The target is an MGMT family protein from the Bacteroidota/Chlorobiota group.

Target sequence: MPAISDTYERIYRLVQQVPSGNVTTYGAIARRVGAVSKARLVGYALNKLLTMPPGSTFTDLTVPAHRVVNRLGQCTGRRFFPGDSMIERLQQEGVTFVQEDKVDFENHYWDDFREG

Starting binder sequence: MRVEDLTAEDLKKAVRVLGEEIRREEEELRRAGEEESAKLMRDMLRSALKLKSRREAFDFFVMYFQDEEKAKKAVRELYRRVLANQ

Predicted starting complex, target first:
């Protein structure tokens, strides 16, 4: 089994801090990972997460990738989840939307990451 | 000729332009000592070079830009180049 790089693990553990009912952004995660503003690295890492085989240390079941949206609150990652399950999971967690795929940031945005 | 009829060759050209940006970002990360992040950028480039369809390219652009409007513009620019080069 290929080893997960330190950067992947740093991203996944930050995403694990996002509470149910809240969302954060790719940029907020990227800022905490390092000095480089590489939100696209976060997006790529979360895409890879969605393809992890069962039994992997990090999976879609242990890392809430569905709680990460873009800087405008848009669920750009939805196309990588089966069906419409990104939106459905957010709705089940009580997240509300101002447009079909745009989260109500005023009520649900979160970036209170610990140990920075 | 219709815009939605991009060939695999046209797709490869667009992906190569994006690949140049990814390589530049990789170099910046290496200069900053971010070796593991640079490896991740290289892995992303490898994924981009395996794209086989317009649907996959759009999905990649959405992931890459984290912005559907920018992804649409990128696809539109690819179509524009195809039409201009016909």
């Amino acid at each position: 089994m290929p080893a997960i790089s330190d950067t992947y693990e740093r991203i996944y553990r930050l995403v694990q801090q996002v509470p149910s009912g809240n969302v954060t952004t790719y940029g907020a995660i990227a800022r905490r990972v390092g000095a480089v503003s590489k939100a696209r690295l976060v997006g790529y890492a979360l895409n890879k997460l969605l393809t992890m085989p069962p039994g992997s240390t990090f999976t879609d079941l242990t890392v809430p990738a569905h709680r990460v949206v873009n800087r405008l609150g848009q669920c750009t990652g939805r196309r990588f989840f089966p069906g419409d399950s990104m939106i459905e999971r957010l709705q089940q967690e009580g997240v509300t939307f101002v447009q079909e795929d745009k989260v109500d940031f005023e009520n649900h945005y979160w970036d209170d990451f610990r140990e920075g | 000729m219709r815009v939605e009829d991009l060939t695999a060759e046209d797709l490869k050209k667009a992906v190569r332009v994006l690949g140049e940006e990814i390589r530049r970002e990789e170099e910046e990360l290496r200069r900053a000592g971010e070796e593991e992040s640079a490896k991740l950028m290289r892995d992303m480039l490898r994924s981009a070079l395996k794209l086989k369809s317009r649907r996959e390219a759009f999905d990649f652009f959405v992931m890459y830009f984290q912005d559907e409007e920018k992804a649409k513009k990128a696809v539109r620019e690819l179509y524009r180049r195809v039409l201009a080069n016909q």

All structures and outcomes described here are computational predictions that have not been tested experimentally.

## Trial 1

The starting binder receives p.Glu25Gln in helix 1 and p.Met44Arg in helix 2, and predicted binding is greatly reduced. Originally, binder Glu25 forms a salt bridge with target Arg40, and binder Met44 lies against target Arg40, Leu41 and Tyr44. The variant cannot be placed reliably on the target. Removing a negative charge and adding a positive one near the same arginine is plausibly unfavorable, although the two effects are not separated.

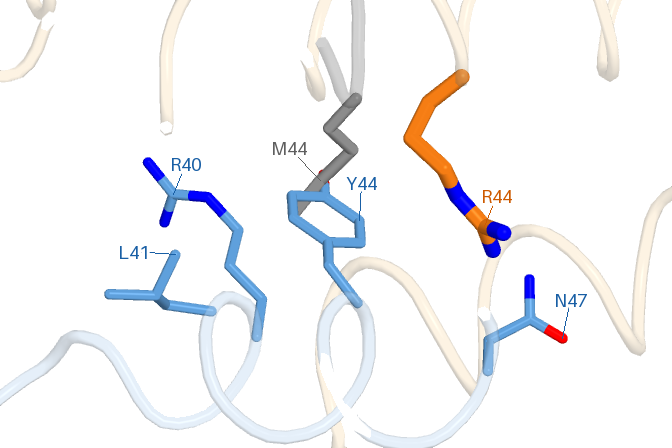
The p.Met44Arg site, with the old side chain in gray, the new one in orange, and target Arg40, Leu41, Tyr44 and Asn47 in blue. The close-ups each come from a single predicted structure, whose polar contacts are dashed; only those that persist from model to model count as bonds in the text.

## Trial 2

Combining p.Glu25Pro in helix 1 with p.Met41Trp in helix 2 reduces predicted binding. The tryptophan keeps the methionine's contact with target Leu41 and also reaches target Arg40, but the proline gives up the salt bridge to that arginine. Binder Leu29, Met44 and Glu68 also lose contacts. The missing charge, helix distortion by proline or crowding by tryptophan could each contribute.

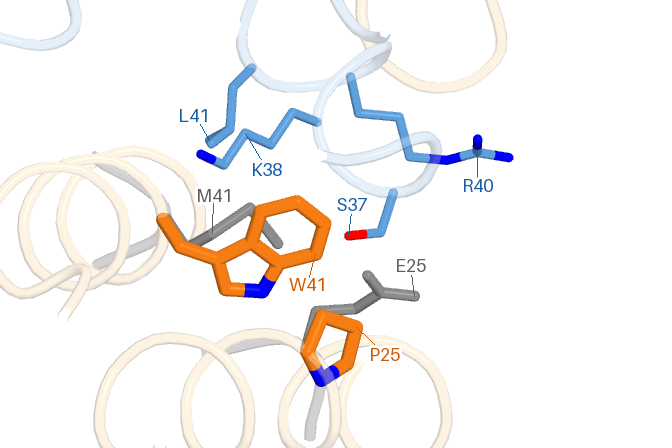
Substitutions p.Met41Trp and p.Glu25Pro beside target Ser37, Lys38, Arg40 and Leu41.

## Trial 3

With p.Leu40His in helix 2 and p.Tyr64His in helix 3, predicted binding is sharply reduced. Binder Leu40 sits among target Thr7, Tyr8, Leu41 and Tyr44, whereas histidine contacts only the tyrosines, hydrogen bonding to Tyr8. Binder position 64 trades packing against target Arg40 for a hydrogen bond to target Tyr44. The new polar contacts seem to be poor replacements for the lost packing.

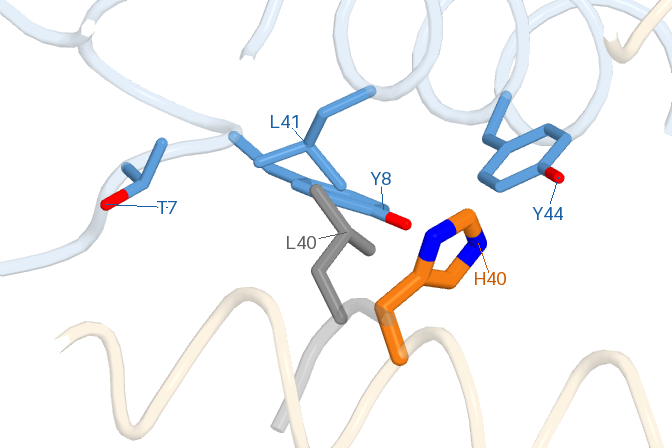
Substitution p.Leu40His among target Thr7, Tyr8, Leu41 and Tyr44.

## Trial 4

This trial pairs p.Leu40Phe with p.Gln66Met, in the loop after helix 3, and predicted binding is greatly reduced. Of the leucine's target partners, phenylalanine retains only Tyr44. Binder Met66 preserves the glutamine's contact with target Tyr26 and backbone hydrogen bond to target Asn70, and adds target Gly43. The lost contacts suggest that a rigid ring fits position 40 poorly, though neither substitution is tested alone.

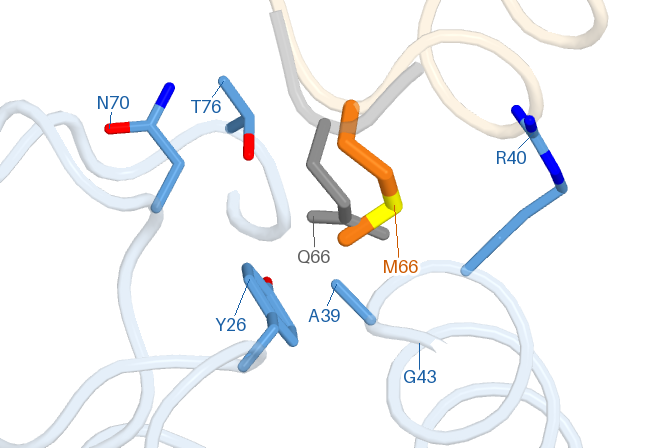
Substitution p.Gln66Met with target Tyr26, Gly43, Asn70 and nearby residues.

## Trial 5

Substitutions p.Phe58Tyr and p.Met63Ser, both in helix 3, reduce predicted binding. Either ring at binder position 58 rests against target Arg79. Binder Met63 spans target Gly43, Tyr44 and Phe80, while serine keeps only Phe80 and hydrogen bonds to target Asn47. The short polar side chain may leave this largely nonpolar surface poorly covered.

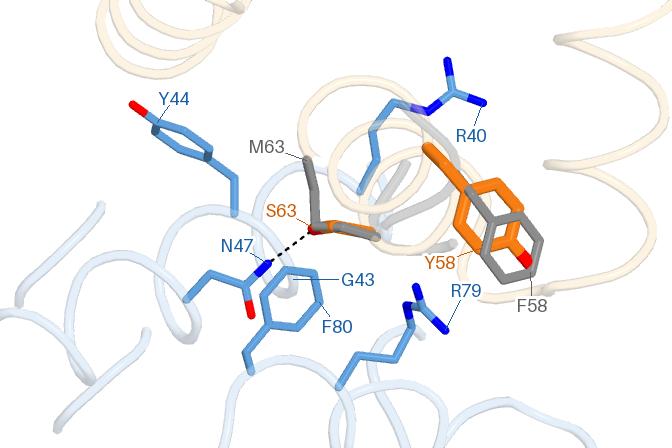
Substitutions p.Met63Ser and p.Phe58Tyr near target Gly43, Tyr44, Asn47, Arg79 and Phe80.

## Trial 6

On its own, p.Ser47Phe in helix 2 improves predicted binding. Serine both touches and hydrogen bonds to target Tyr44; phenylalanine keeps the packing without the bond. A broader nonpolar face against the tyrosine ring may explain the gain, even though binder Leu29 and Met44 lose contact with target Lys38 and Leu41, respectively. This variant becomes the working design.

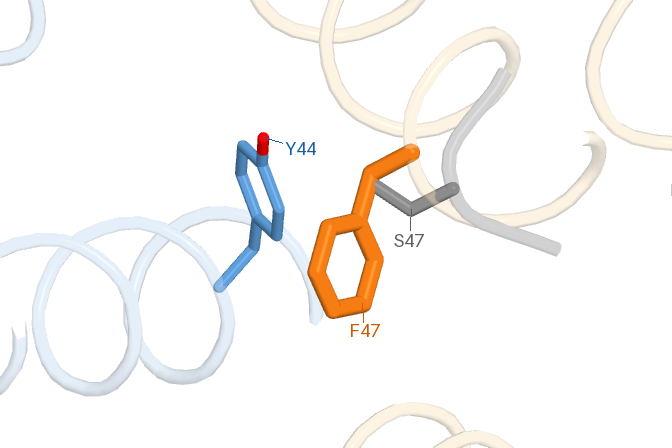
Substitution p.Ser47Phe next to target Tyr44.

## Trial 7

When p.Ser37Thr and p.Leu40Phe are introduced into helix 2, predicted binding is greatly reduced. In the working design, binder Ser37 only grazes the target, while binder Leu40 is surrounded by target Thr7, Tyr8, Leu41 and Tyr44. No dependable bound arrangement emerges for the variant. As in trial 4, the phenylalanine may be too bulky, but a contribution from threonine cannot be excluded.

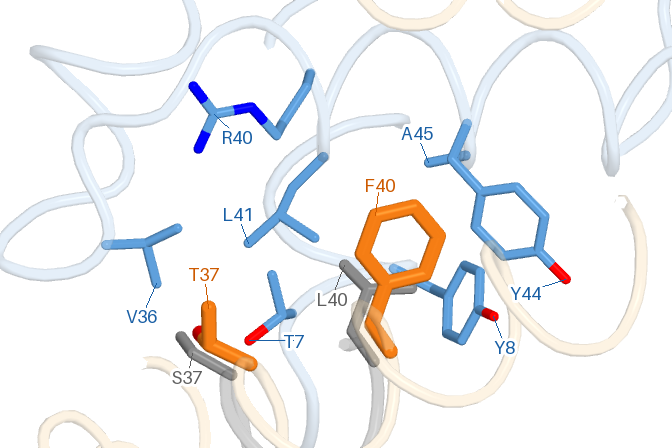
Substitutions p.Leu40Phe and p.Ser37Thr laid onto the working design's pose, near target Thr7, Tyr8, Val36, Leu41 and Tyr44.

## Trial 8

Together, p.Phe47Leu in helix 2 and p.Phe58Trp in helix 3 leave predicted binding essentially unchanged. Leucine still lies against target Tyr44, suggesting that this contact does not require an aromatic ring. Tryptophan only brushes target Arg79, against which the phenylalanine packs. Neither substitution is carried forward.

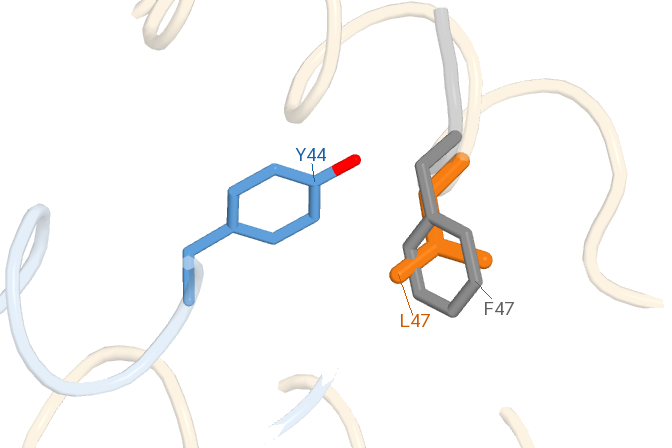
Substitution p.Phe47Leu next to target Tyr44.

## Trial 9

After p.Asp67Met, in the loop before helix 4, predicted binding is about the same. The aspartate makes marginal contact with target Asn70, Leu72, Gln74 and Thr76, whereas methionine settles against Leu72. This added nonpolar contact brings no evident benefit, and the working design keeps Asp67.

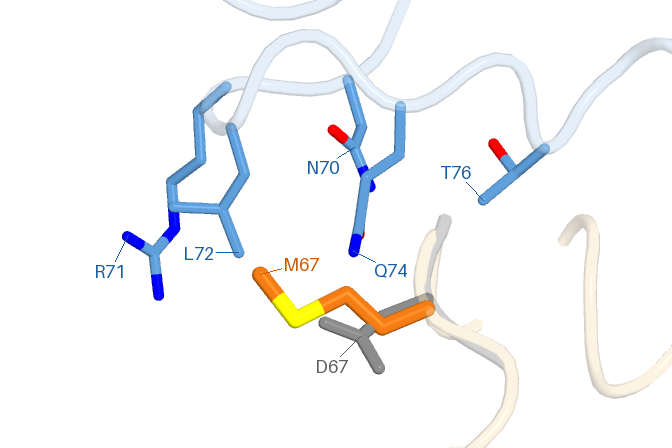
Substitution p.Asp67Met near target Asn70, Arg71, Leu72, Gln74 and Thr76.

## Trial 10

Introducing p.Leu40Met in helix 2 and p.Glu56Lys in helix 3 improves predicted binding. Methionine keeps the contacts with target Thr7, Tyr8 and Leu41 but not Tyr44, and binder Glu36 gains a hydrogen bond to target Thr7. Neither side chain at binder position 56 touches the target consistently. The flexible methionine may conform better to this patch, although the charge reversal could also matter. Both substitutions enter the working design.

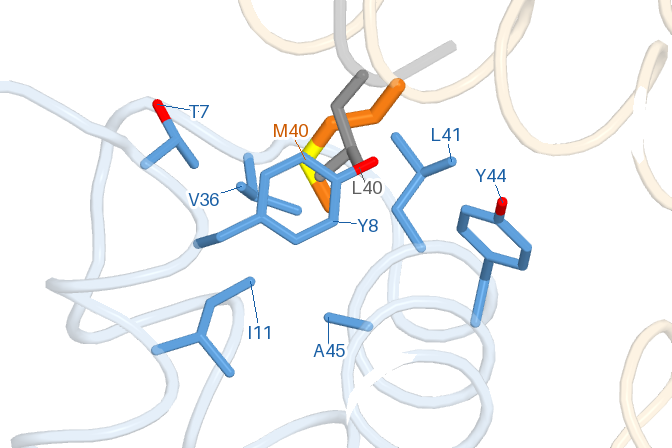
Substitution p.Leu40Met among target Thr7, Tyr8, Ile11, Val36, Leu41 and Tyr44.

## Trial 11

With p.Asp43Tyr in helix 2 and p.Asp59Leu in helix 3, predicted binding is strongly reduced. Binder position 43 stays against target Tyr44 but loses its backbone hydrogen bond to that residue and its hydrogen bond to target Tyr8. Binder position 59 stays against target Arg79 and Phe80 but loses its salt bridge to the arginine. Binder Phe47 also parts from target Tyr44, so the larger side chains may disturb nearby packing as well as removing polar contacts.

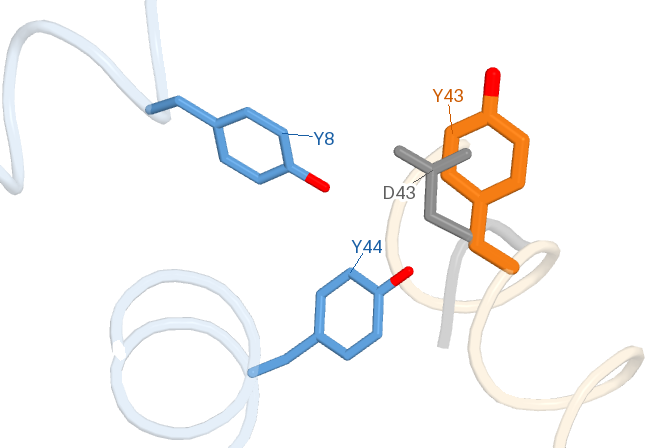
Substitution p.Asp43Tyr beside target Tyr8 and Tyr44.

## Trial 12

The pair p.Glu36Trp, in helix 2, and p.Asp59Asn, in helix 3, leaves predicted binding effectively unchanged. Tryptophan replaces the hydrogen bond to target Thr7 with one to the backbone of target Ser5, and lies along Ser5 and Asp6. Asparagine hydrogen bonds to target Arg79 in place of the salt bridge, suggesting that a charge at binder position 59 is dispensable. The variant is not kept.

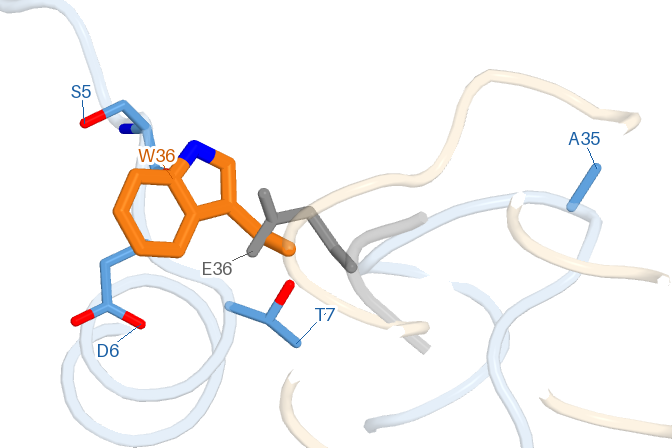
Substitution p.Glu36Trp near target Ser5, Asp6, Thr7 and Ala35.

## Trial 13

Here p.Glu34Ile, in the loop after helix 1, accompanies the reversion p.Met40Leu, and predicted binding is greatly reduced. Beforehand, binder Glu34 has no persistent target contact, and binder Met40 touches target Thr7, Tyr8 and Leu41; afterward, the binder's placement is uncertain. Because earlier working designs accommodate Leu40, the contacts do not explain so large an effect, and the nonpolar loop substitution may share responsibility.

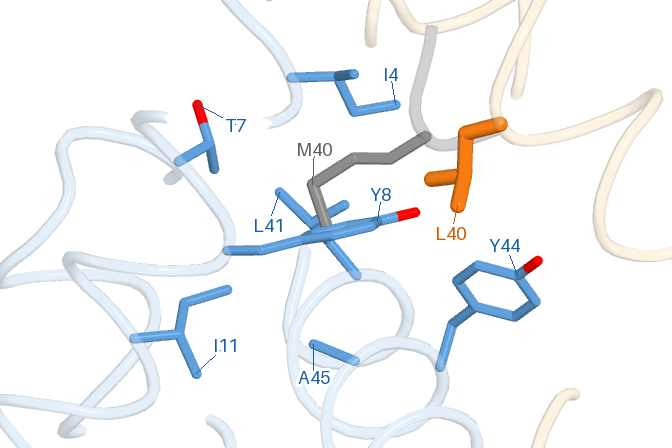
Substitution p.Met40Leu among target Ile4, Thr7, Tyr8, Ile11, Leu41 and Tyr44.

## Trial 14

Placing p.Gln66Tyr in the loop after helix 3 and p.Glu68Trp in helix 4 reduces predicted binding. Tyrosine adds contact with target Arg40 but lacks the glutamine's hydrogen bond to the backbone of target Ala39. Tryptophan lies against target Thr76 and Arg79, at the cost of the salt bridge to Arg79. Aromatic packing apparently does not make up for these polar interactions.

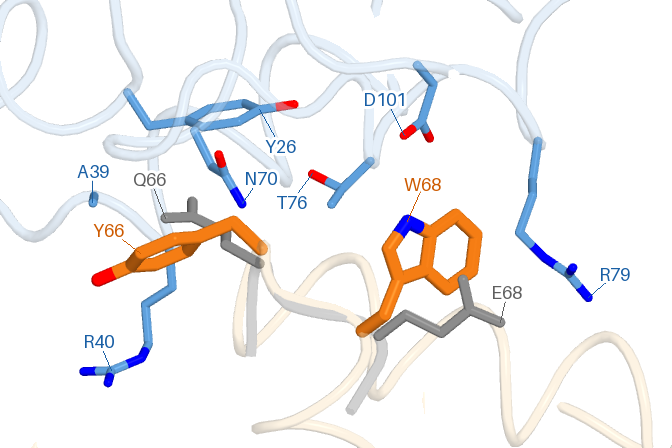
Substitutions p.Gln66Tyr and p.Glu68Trp near target Tyr26, Ala39, Arg40, Asn70, Thr76 and Arg79.

## Trial 15

With p.Leu29Tyr in helix 1 and p.Asp59Gly in helix 3, predicted binding is improved. Tyrosine reaches target Lys38 and Leu41, where the leucine makes no stable contact. Glycine gives up the salt bridge to target Arg79 and most of the contact with Arg79 and Phe80, while binder Phe47 gains target Asn47, Lys48 and Thr51. The tyrosine's reach, the room left by glycine, or both may let the helices seat better. Both substitutions join the working design.

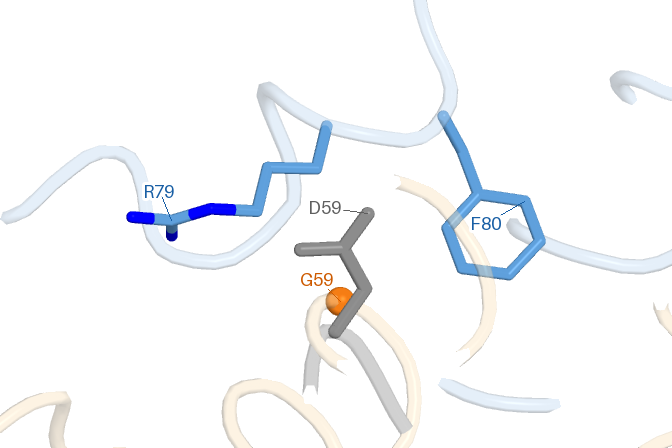
Substitution p.Asp59Gly beside target Arg79 and Phe80.

## Trial 16

The single substitution p.Tyr29Arg in helix 1 greatly reduces predicted binding. The tyrosine rests on target Lys38 and Leu41, whereas the arginine variant has no well-defined position on the target. Repulsion from target Lys38 and nearby Arg40, together with the loss of ring packing, is a plausible cause.

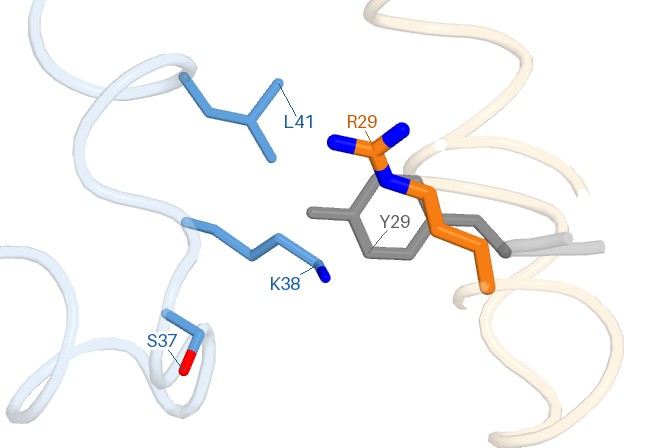
Substitution p.Tyr29Arg near target Ser37, Lys38 and Leu41.

## Trial 17

Following p.Phe47Asp in helix 2 and p.Tyr64Trp in helix 3, predicted binding is roughly unchanged. Aspartate hydrogen bonds to and touches target Tyr44 but loses target Asn47, Lys48, Thr51 and Phe80. Tryptophan retains the packing and backbone hydrogen bond with target Arg40. Its larger ring, or new contacts from binder Glu36 to target Ser5 and Thr7, may offset the losses. The working design stays as it is.

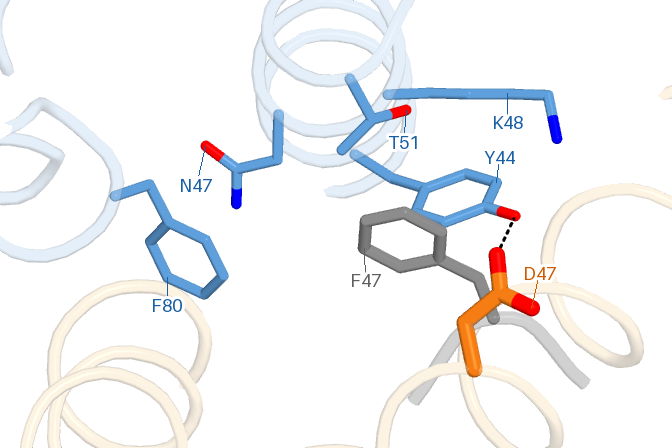
Substitution p.Phe47Asp with target Tyr44, Asn47, Lys48, Thr51 and Phe80.

## Trial 18

The adjacent helix 3 substitutions p.Val62Gln and p.Met63Val make no appreciable difference to predicted binding. Glutamine keeps the contact with target Thr76 and adds a hydrogen bond to target Arg79. Binder Val63 retains target Gly43 but no longer reaches target Tyr26 or Asn47. The gains and losses may balance, and neither substitution is adopted.

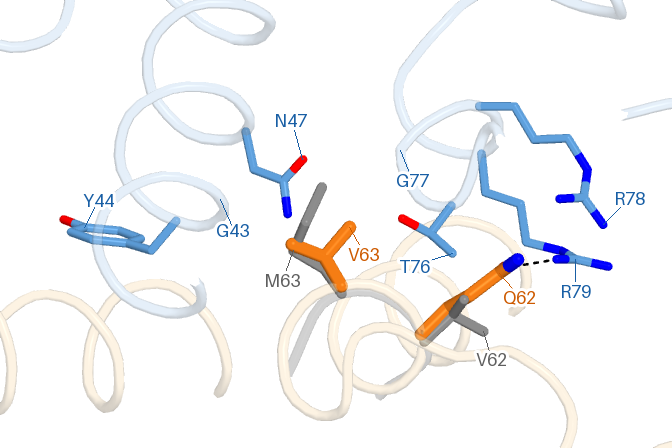
Substitutions p.Met63Val and p.Val62Gln near target Gly43, Tyr44, Asn47, Thr76 and Arg79.

## The final design and what the predictions favor

The best design overall is that of trial 15, carrying p.Leu29Tyr, p.Leu40Met, p.Ser47Phe, p.Glu56Lys and p.Asp59Gly. Its predicted binding is greatly improved over the start, and its interface is modelled with confidence.

Final binder sequence: MRVEDLTAEDLKKAVRVLGEEIRREEEEYRRAGEEESAKMMRDMLRFALKLKSRRKAFGFFVMYFQDEEKAKKAVRELYRRVLANQ

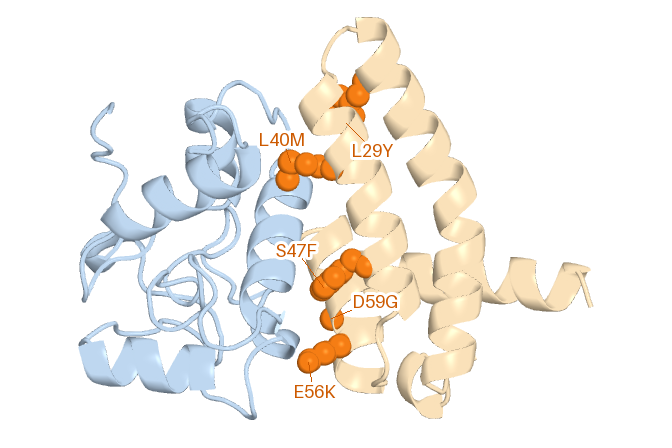
The whole final complex, with the target in pale blue, the binder in pale orange and side chains that differ from the start as orange spheres.

The predictions favor a nonpolar face on binder helix 2. Binder Met40 fits against target Thr7, Tyr8, Val36 and Leu41, and binder Met41 and Met44 together cover target Leu41 and Tyr44. At binder position 47, phenylalanine is preferred to serine and extends from target Tyr44 to Phe80, although leucine and aspartate are tolerated in paired substitutions. On helix 3, position 63 appears best served by a nonpolar side chain against target Gly43.

Around this core, the favored designs complement the target's basic residues with acids and aromatic rings. Binder Glu25 and Tyr64 engage target Arg40, binder Tyr29 rests on target Lys38, and binder Glu68 pairs with target Arg78 and Arg79. They also keep hydrogen bonds from binder Asp43 to target Tyr8 and from the backbone of binder Gln66 to target Asn70. Binder position 59 can be small and uncharged.

The predictions argue most directly against positive charge facing target Lys38 and, with less certainty, Arg40. They also disfavor rings at binder position 40, serine at 63, histidine at 64 and loss of the acids at 25, 43 or 68, though each of these inferences rests on paired substitutions.